User: A histidine on a helix, next to a patch of nonpolar strand residues, marks this site on a polymerase beta nucleotidyltransferase domain-containing protein from Bacteroidales. What does an antibody Fv need to fit there?

The target is: MYGLTDNELEKLCNLFRKHEEIEQAVLYGSRAKGNFKPFSDIDITLMGDRLTYNTLSSLSDEIDDLLLPYSVDLSIYGKLKNADLLEHIHRMGIPIFSRPSN

The starting Fv is: VH: EVQLVESGGGLVQPGRSLRLSCAASGFTGITPQMNWVRQAPGKGLEWVSGIHEVGGIISYADSVQGRFTISRDNGKNSLYLQMNSLRAEDTALYFCAKSGFFYGGGFGIDVWGQGTMVTVSS VL: QSELTQPRSVSGSPGQSVTISCTGSSSNIGDDDFVHWYQQHPGKAPKLLISGDSIRPSGVPDRFSGSKSGNTASLTISGLQAEDEADYYCQSYDTSTKTEVFGTGTDVTVL

Backbone model:
Amino acid sequence: MYGLTDNELEKLCNLFRKHEEIEQAVLYGSRAKGNFKPFSDIDITLMGDRLTYNTLSSLSDEIDDLLLPYSVDLSIYGKLKNADLLEHIHRMGIPIFSRPSN
Amino acid sequence: EVQLVESGGGLVQPGRSLRLSCAASGFTGITPQMNWVRQAPGKGLEWVSGIHEVGGIISYADSVQGRFTISRDNGKNSLYLQMNSLRAEDTALYFCAKSGFFYGGGFGIDVWGQGTMVTVSS
Amino acid sequence: QSELTQPRSVSGSPGQSVTISCTGSSSNIGDDDFVHWYQQHPGKAPKLLISGDSIRPSGVPDRFSGSKSGNTASLTISGLQAEDEADYYCQSYDTSTKTEVFGTGTDVTVL
């Protein structure tokens, strides 16, 4: 399943919950396609109106502290500009976190 | 909750134009894609056009390419479809629709308006 | 011209299961594409029933299930009920035309 254990995915989602500005997280790239190599990067784009690059920097440090056997590449969805990347995310992106409504 | 209300349908002659509007309310956060989907009387669903919120990427069905133009006004939470050179086969109920976020399950179209009827007849 | 092929109609008795197929090509139903399913009662807007091949949105009964194998997606309605009588559509994205594509639609009748 995306090459992540349920425990690893839960750890990532717990970090996402701690940052209130993260509304949604979407997995894409080779892990979403199912054609990833062992230890390939995990590509995640984050959604939320209040996201900043400081949010990404803090989250990256916290993810590094999880000592996962792979790297997590983070981006802010609202700041993406590459049309092929956006098409890929919309076609094959897998929502892995969504903050409850209300 | 998100609600979509279409307007601008009506009876028009072939070759004429109409502009459809869709007013969105209850938006929270980013919507991946907004769509127009049509259904001719007694027929199935046909996707017409879509626009991505980020990047403004636009696509059209072959049957309407060059005649229809989709646009969005994020400041007014509105979606539009400019329909030029209308033909009898464009007669349909036109739905405004948006994609949602489904954990583990991509971006299915989860909110639909009730549709606005376009009739193209001599 | 992309199109997803569904049977025109299927029927079953209350409590039985029916399965609706949705057949495409490698450009629209495969490993790289999600298939979504919609239910439409007469005179109503479509309702999302299944997203991303097999995920039920909140409020959709668990008697609805989706699967995908090769270039075919399937919707199964187990424990068929009278209110399941409706039209059903699959939908995916076609990578060759870069367009969304709906299936031809299936009329489900409860006998």

Advisor: The structures and binding effects here are all a prediction model's plausible guesses, not measurements. Numbering runs sequentially along each chain. Antibody residues are marked VH or VL, and each variant is compared with the template, the best design so far.

At the start, VH CDR3 lies across the target's strands, where VH Gly104 forms a backbone-to-backbone hydrogen bond with target Pro95. VH CDR2 meets the histidine, target His90, while VL contacts target Glu87, Arg91, Met92 and Ile94.

User: What does tyrosine in place of VH Phe107 do?

Advisor: It is expected to reduce affinity sharply. This CDR3 phenylalanine rests against target Val26, His90, Gly93 and Pro95, whereas the variant cannot be placed reliably. That largely nonpolar surface may offer the added hydroxyl neither room nor a partner.

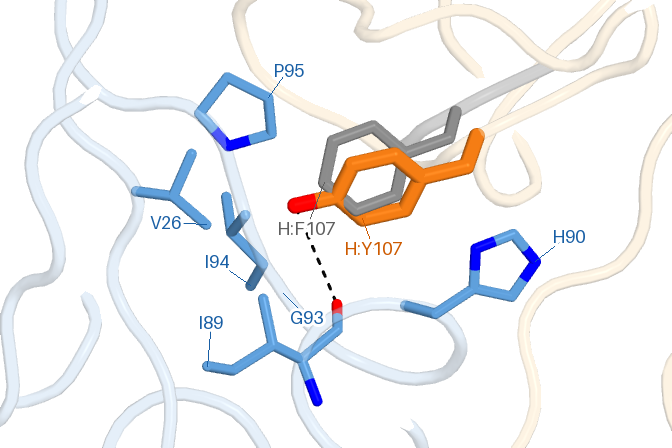
Tyrosine (orange) in place of VH Phe107 (gray), with target residues including Val26, His90 and Pro95 in blue. Each close-up shows one of several predicted models, with close polar atoms joined by dashes; the text follows the consensus of the predictions, so the two can differ.

User: And histidine in place of VH Phe101?

Advisor: A large loss of affinity is expected. The phenylalanine, also in CDR3, covers target Gln24, Val26, Met47 and Pro95. With histidine the binding arrangement becomes uncertain, perhaps because a smaller, polar ring matches this hydrophobic patch poorly.

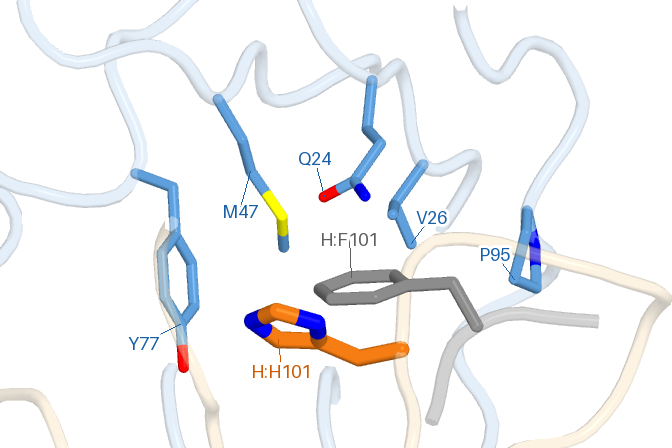
Histidine in place of VH Phe101, overlaid on the template's pose, near target Val26, Met47 and Pro95.

User: What about valine in place of VH Ile30?

Advisor: Predicted affinity stays about the same. Either residue at this CDR1 position leans on target Tyr77, so isoleucine's extra carbon seems dispensable. The template keeps isoleucine.

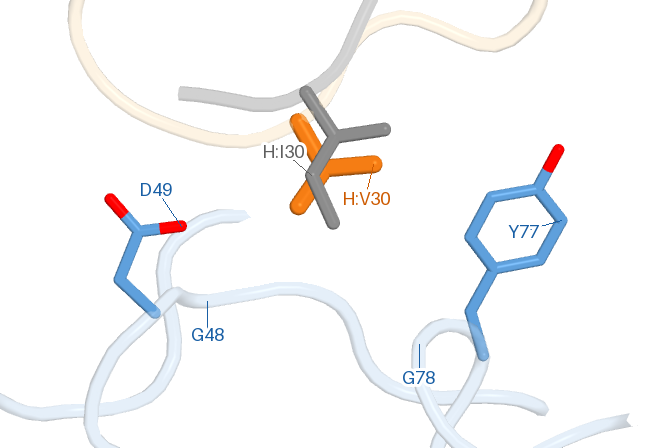
Valine in place of VH Ile30, near target Asp49 and Tyr77.

User: How does isoleucine in place of VH Phe102 fare?

Advisor: This substitution is expected to enhance affinity, and the variant becomes the template. Old and new residues alike only graze target Pro95, but VH Phe107 gains contact with target Ile89. The benefit may be indirect, with a compact, branched side chain helping CDR3 settle against the target.

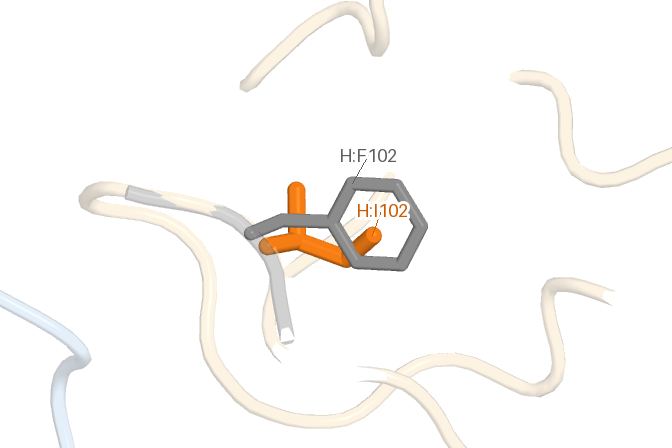
Isoleucine in place of VH Phe102, with no target residue close enough to show.

User: What happens with asparagine in place of VH Phe107?

Advisor: Affinity is expected to fall steeply. In the template the ring touches target Val26, Ile89, His90 and Pro95, and with asparagine no dependable complex emerges. Together with the tyrosine result, this suggests that the spot favors a large side chain without polar groups.

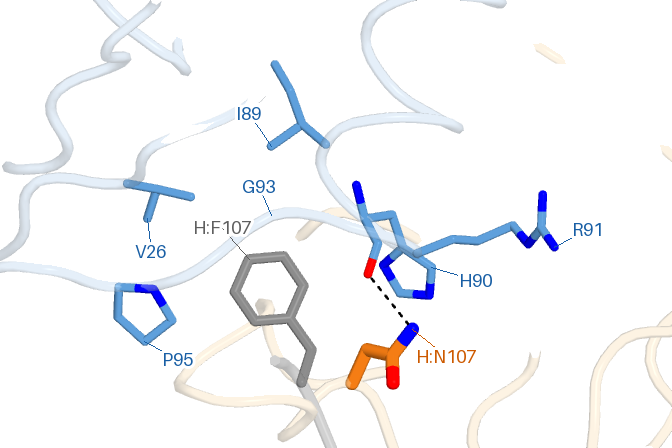
Asparagine in place of VH Phe107, near target Val26, Ile89, His90 and Pro95.

User: And arginine in place of VH Gly105?

Advisor: It is expected to reduce affinity, so glycine stays. Glycine skims target Ile94 and Pro95, and arginine adds only a faint touch on target Gly93. Elsewhere, VH His52 gains a hydrogen bond to target His90, and VH Phe101 reaches target Ile89. However, VH Gln33, Phe101 and Phe107 lose contact with target His90, Gln24 and Val26, respectively. The long side chain probably shifts CDR3 while contributing little itself.

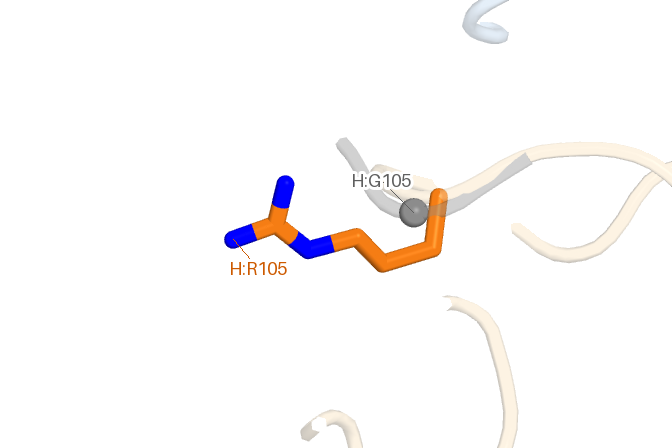
Arginine in place of VH Gly105, with no target residue near enough to draw.

User: What does isoleucine in place of VH Val54 do?

Advisor: Little change in affinity is expected, and valine stays. This CDR2 valine sits against target Tyr77, Gly78 and Leu86. Isoleucine keeps the contacts with Tyr77 and Gly78 but not Leu86, so its extra bulk brings no evident benefit.

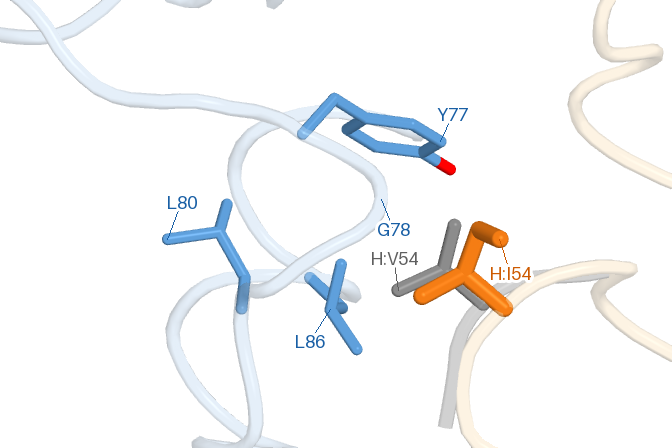
Isoleucine in place of VH Val54, near target Tyr77, Gly78 and Leu86.

User: How about asparagine in place of VH Phe101?

Advisor: This is expected to reduce affinity greatly. The ring that spans target Gln24, Val26, Met47 and Pro95 is gone, and the variant's position on the target is unclear. As with histidine, a smaller polar group seems unable to replace that broad hydrophobic contact.

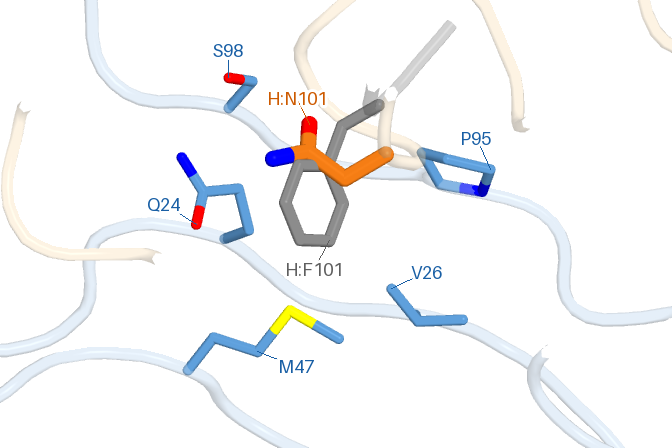
Asparagine in place of VH Phe101, overlaid on the template's pose, near target Gln24, Val26 and Met47.

User: What follows from leucine in place of VH Gly106?

Advisor: Much weaker binding is predicted. This CDR3 glycine only brushes target Gly93 and Pro95, yet leucine leaves the docking in doubt. Glycine may matter because it fits a tight space or allows a backbone bend that other residues resist.

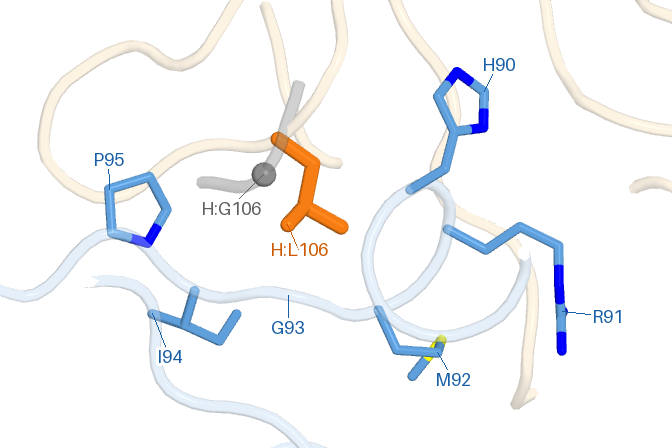
Leucine in place of VH Gly106, near target His90, Gly93 and Pro95.

User: And leucine in place of VL Phe34?

Advisor: Affinity is expected to hold roughly steady, and the template keeps phenylalanine. Both side chains at this CDR1 position lie against target Met92 and Ile94, so an aromatic ring appears optional. VL Asp32 also gains contact with target Lys33, and VL Asp33 a salt bridge with target Arg91, without a net advantage.

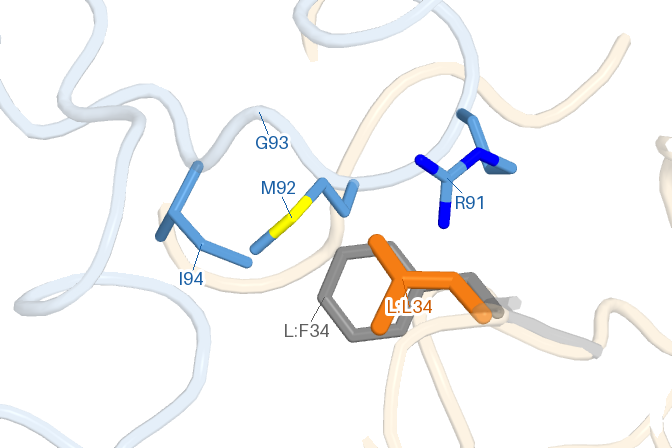
Leucine in place of VL Phe34, near target Met92 and Ile94.

User: What about leucine in place of VH Ile30?

Advisor: It is expected to leave affinity essentially unchanged, so isoleucine remains. Leucine meets target Tyr77 just as isoleucine and valine do, which suggests that the exact aliphatic shape matters little here.

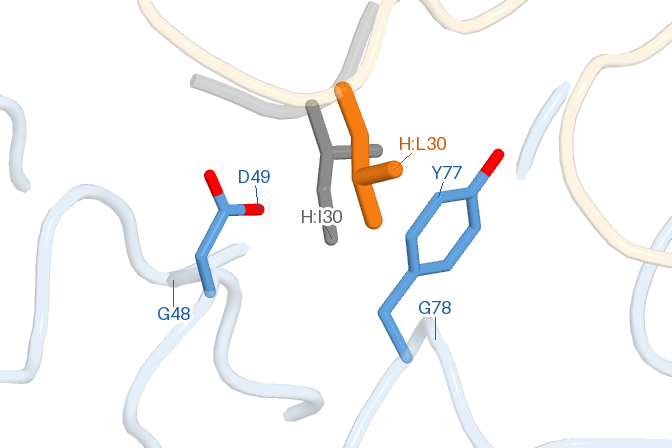
Leucine in place of VH Ile30, near target Asp49 and Tyr77.

User: How does isoleucine in place of VH Gly106 fare?

Advisor: A severe drop in affinity is expected. Glycine's light contact with target Gly93 and Pro95 gives way to a complex too uncertain to interpret. Leucine behaves the same way, so the trouble probably lies in adding bulk or losing flexibility, wherever the side chain branches.

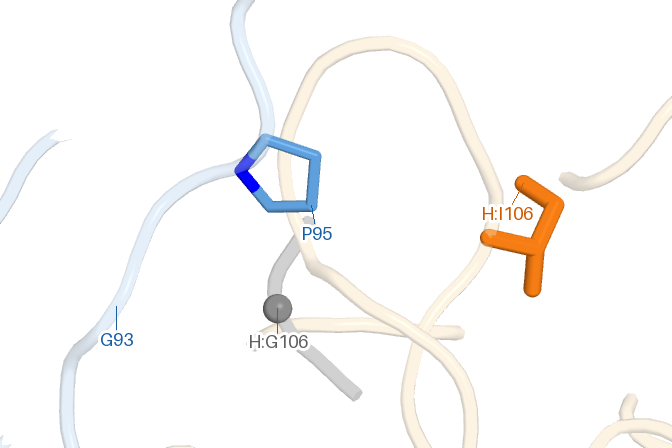
Isoleucine in place of VH Gly106, overlaid on the template's pose, near target Gly93 and Pro95.

User: What happens with tyrosine in place of VH Ile102?

Advisor: It is expected to reduce affinity substantially, and isoleucine stays. Both residues scarcely reach target Pro95, but the variant loses a hydrogen bond between VL Glu100 and target His90. The local contacts do not explain so large an effect. Since phenylalanine also trails isoleucine, an aromatic ring here may disturb the loop.

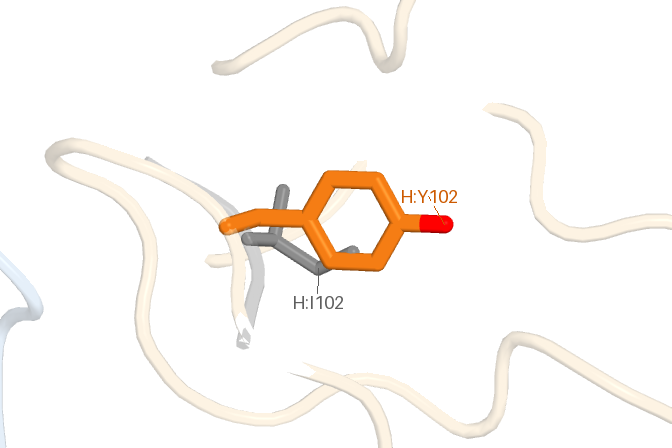
Tyrosine in place of VH Ile102, with no target residue within drawing range.

User: And glutamate in place of VL Asp32?

Advisor: Enhanced affinity is expected, and this variant becomes the template. The CDR1 aspartate makes a backbone hydrogen bond with target Arg91, whereas glutamate merely grazes target Met92. Its neighbors take over: VL Asp31 gains a backbone hydrogen bond and a salt bridge with Arg91, and VL Asp33 also pairs with that arginine. The charge is unchanged, so the longer side chain may help by rearranging this acidic loop around the target's positive charge.

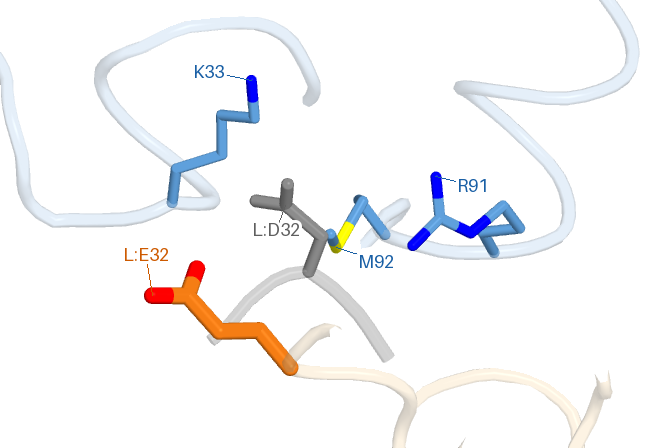
Glutamate in place of VL Asp32, near target Lys33, Arg91 and Met92.

User: What does leucine in place of VH His52 do?

Advisor: No appreciable change in affinity is predicted, so histidine stays. In the template, this CDR2 residue rests on target His90 and hydrogen-bonds to it. Leucine loses the bond, keeps the contact and also reaches target Leu86, so added nonpolar contact may offset the loss.

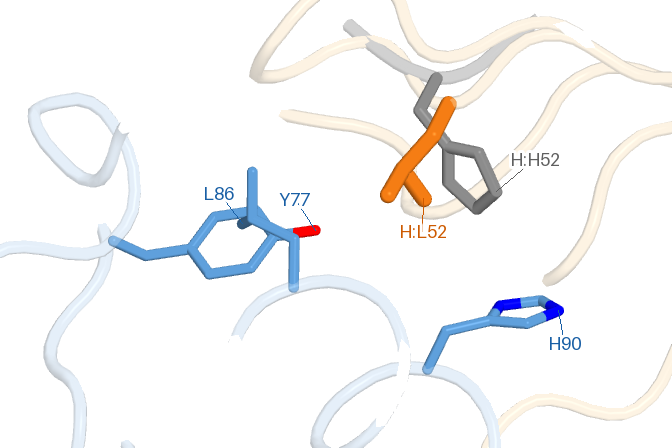
Leucine in place of VH His52, near target Tyr77, Leu86 and His90.

User: And arginine in place of VH His52?

Advisor: It is expected to enhance affinity and is carried into the template. Arginine preserves both the contact and the hydrogen bond with target His90, and adds a salt bridge with target Glu87. Its reach and positive charge likely supply a pairing that neither histidine nor leucine makes.

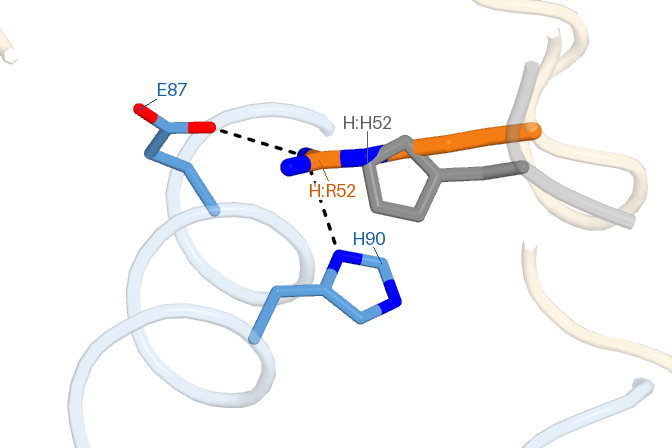
Arginine in place of VH His52, near target Glu87 and His90.

User: What about valine in place of VH Ile102?

Advisor: Expected affinity is about the same, and isoleucine is retained. Each makes only glancing contact with target Pro95. Both branch close to the backbone, consistent with this position shaping the loop more than gripping the target.

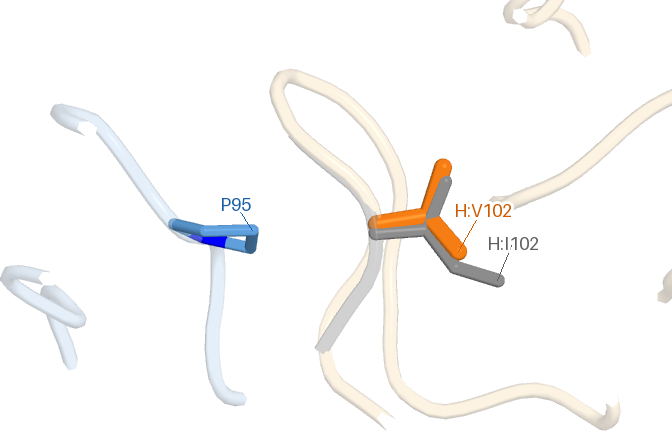
Valine in place of VH Ile102, near target Pro95.

User: Which design comes out best overall?

Advisor: The best design is: VH: EVQLVESGGGLVQPGRSLRLSCAASGFTGITPQMNWVRQAPGKGLEWVSGIREVGGIISYADSVQGRFTISRDNGKNSLYLQMNSLRAEDTALYFCAKSGFIYGGGFGIDVWGQGTMVTVSS VL: QSELTQPRSVSGSPGQSVTISCTGSSSNIGDEDFVHWYQQHPGKAPKLLISGDSIRPSGVPDRFSGSKSGNTASLTISGLQAEDEADYYCQSYDTSTKTEVFGTGTDVTVL

It carries isoleucine in place of VH Phe102, arginine in place of VH His52 and glutamate in place of VL Asp32. Together, these substitutions are expected to enhance affinity greatly over the start, and the interface is predicted with confidence.

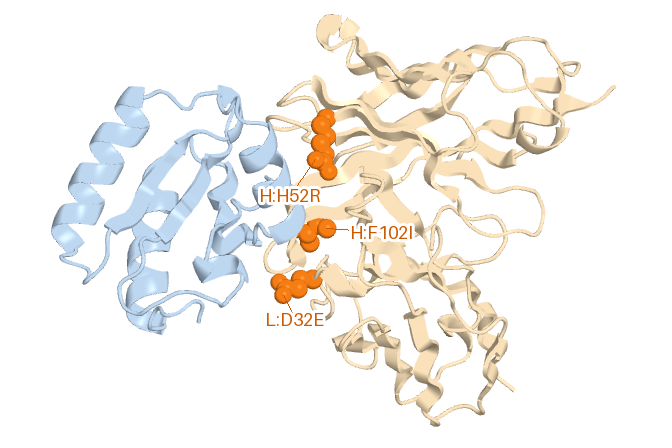
The whole final complex, with the target pale blue, the Fv pale orange and side chains that differ from the start as orange spheres.

User: So what does this target want from a binder?

Advisor: The predictions favor a hydrophobic center built on phenylalanines at VH 101 and 107. In the best design, VH Phe101 contacts target Val26, Met47, Tyr77, Ile89, His90 and Pro95, while VH Phe107 rests on His90. Between them, VH Tyr103 lies along target Ile96 to Ser98, and VH Gly104 keeps its backbone bond to target Pro95. This loop does best with glycine at VH 105 and 106 and isoleucine or valine at VH 102.

Along the target's helix, the predictions favor complementary charges: arginine at VH 52 for Glu87, and an acidic VL CDR1, with glutamate at position 32, for Arg91. The nonpolar contacts at VH 30, VH 54 and VL 34 tolerate the similar side chains tried. The predictions argue against polar groups at VH 101 or 107, aromatic rings at VH 102, and bulky replacements for the glycines at VH 105 and 106.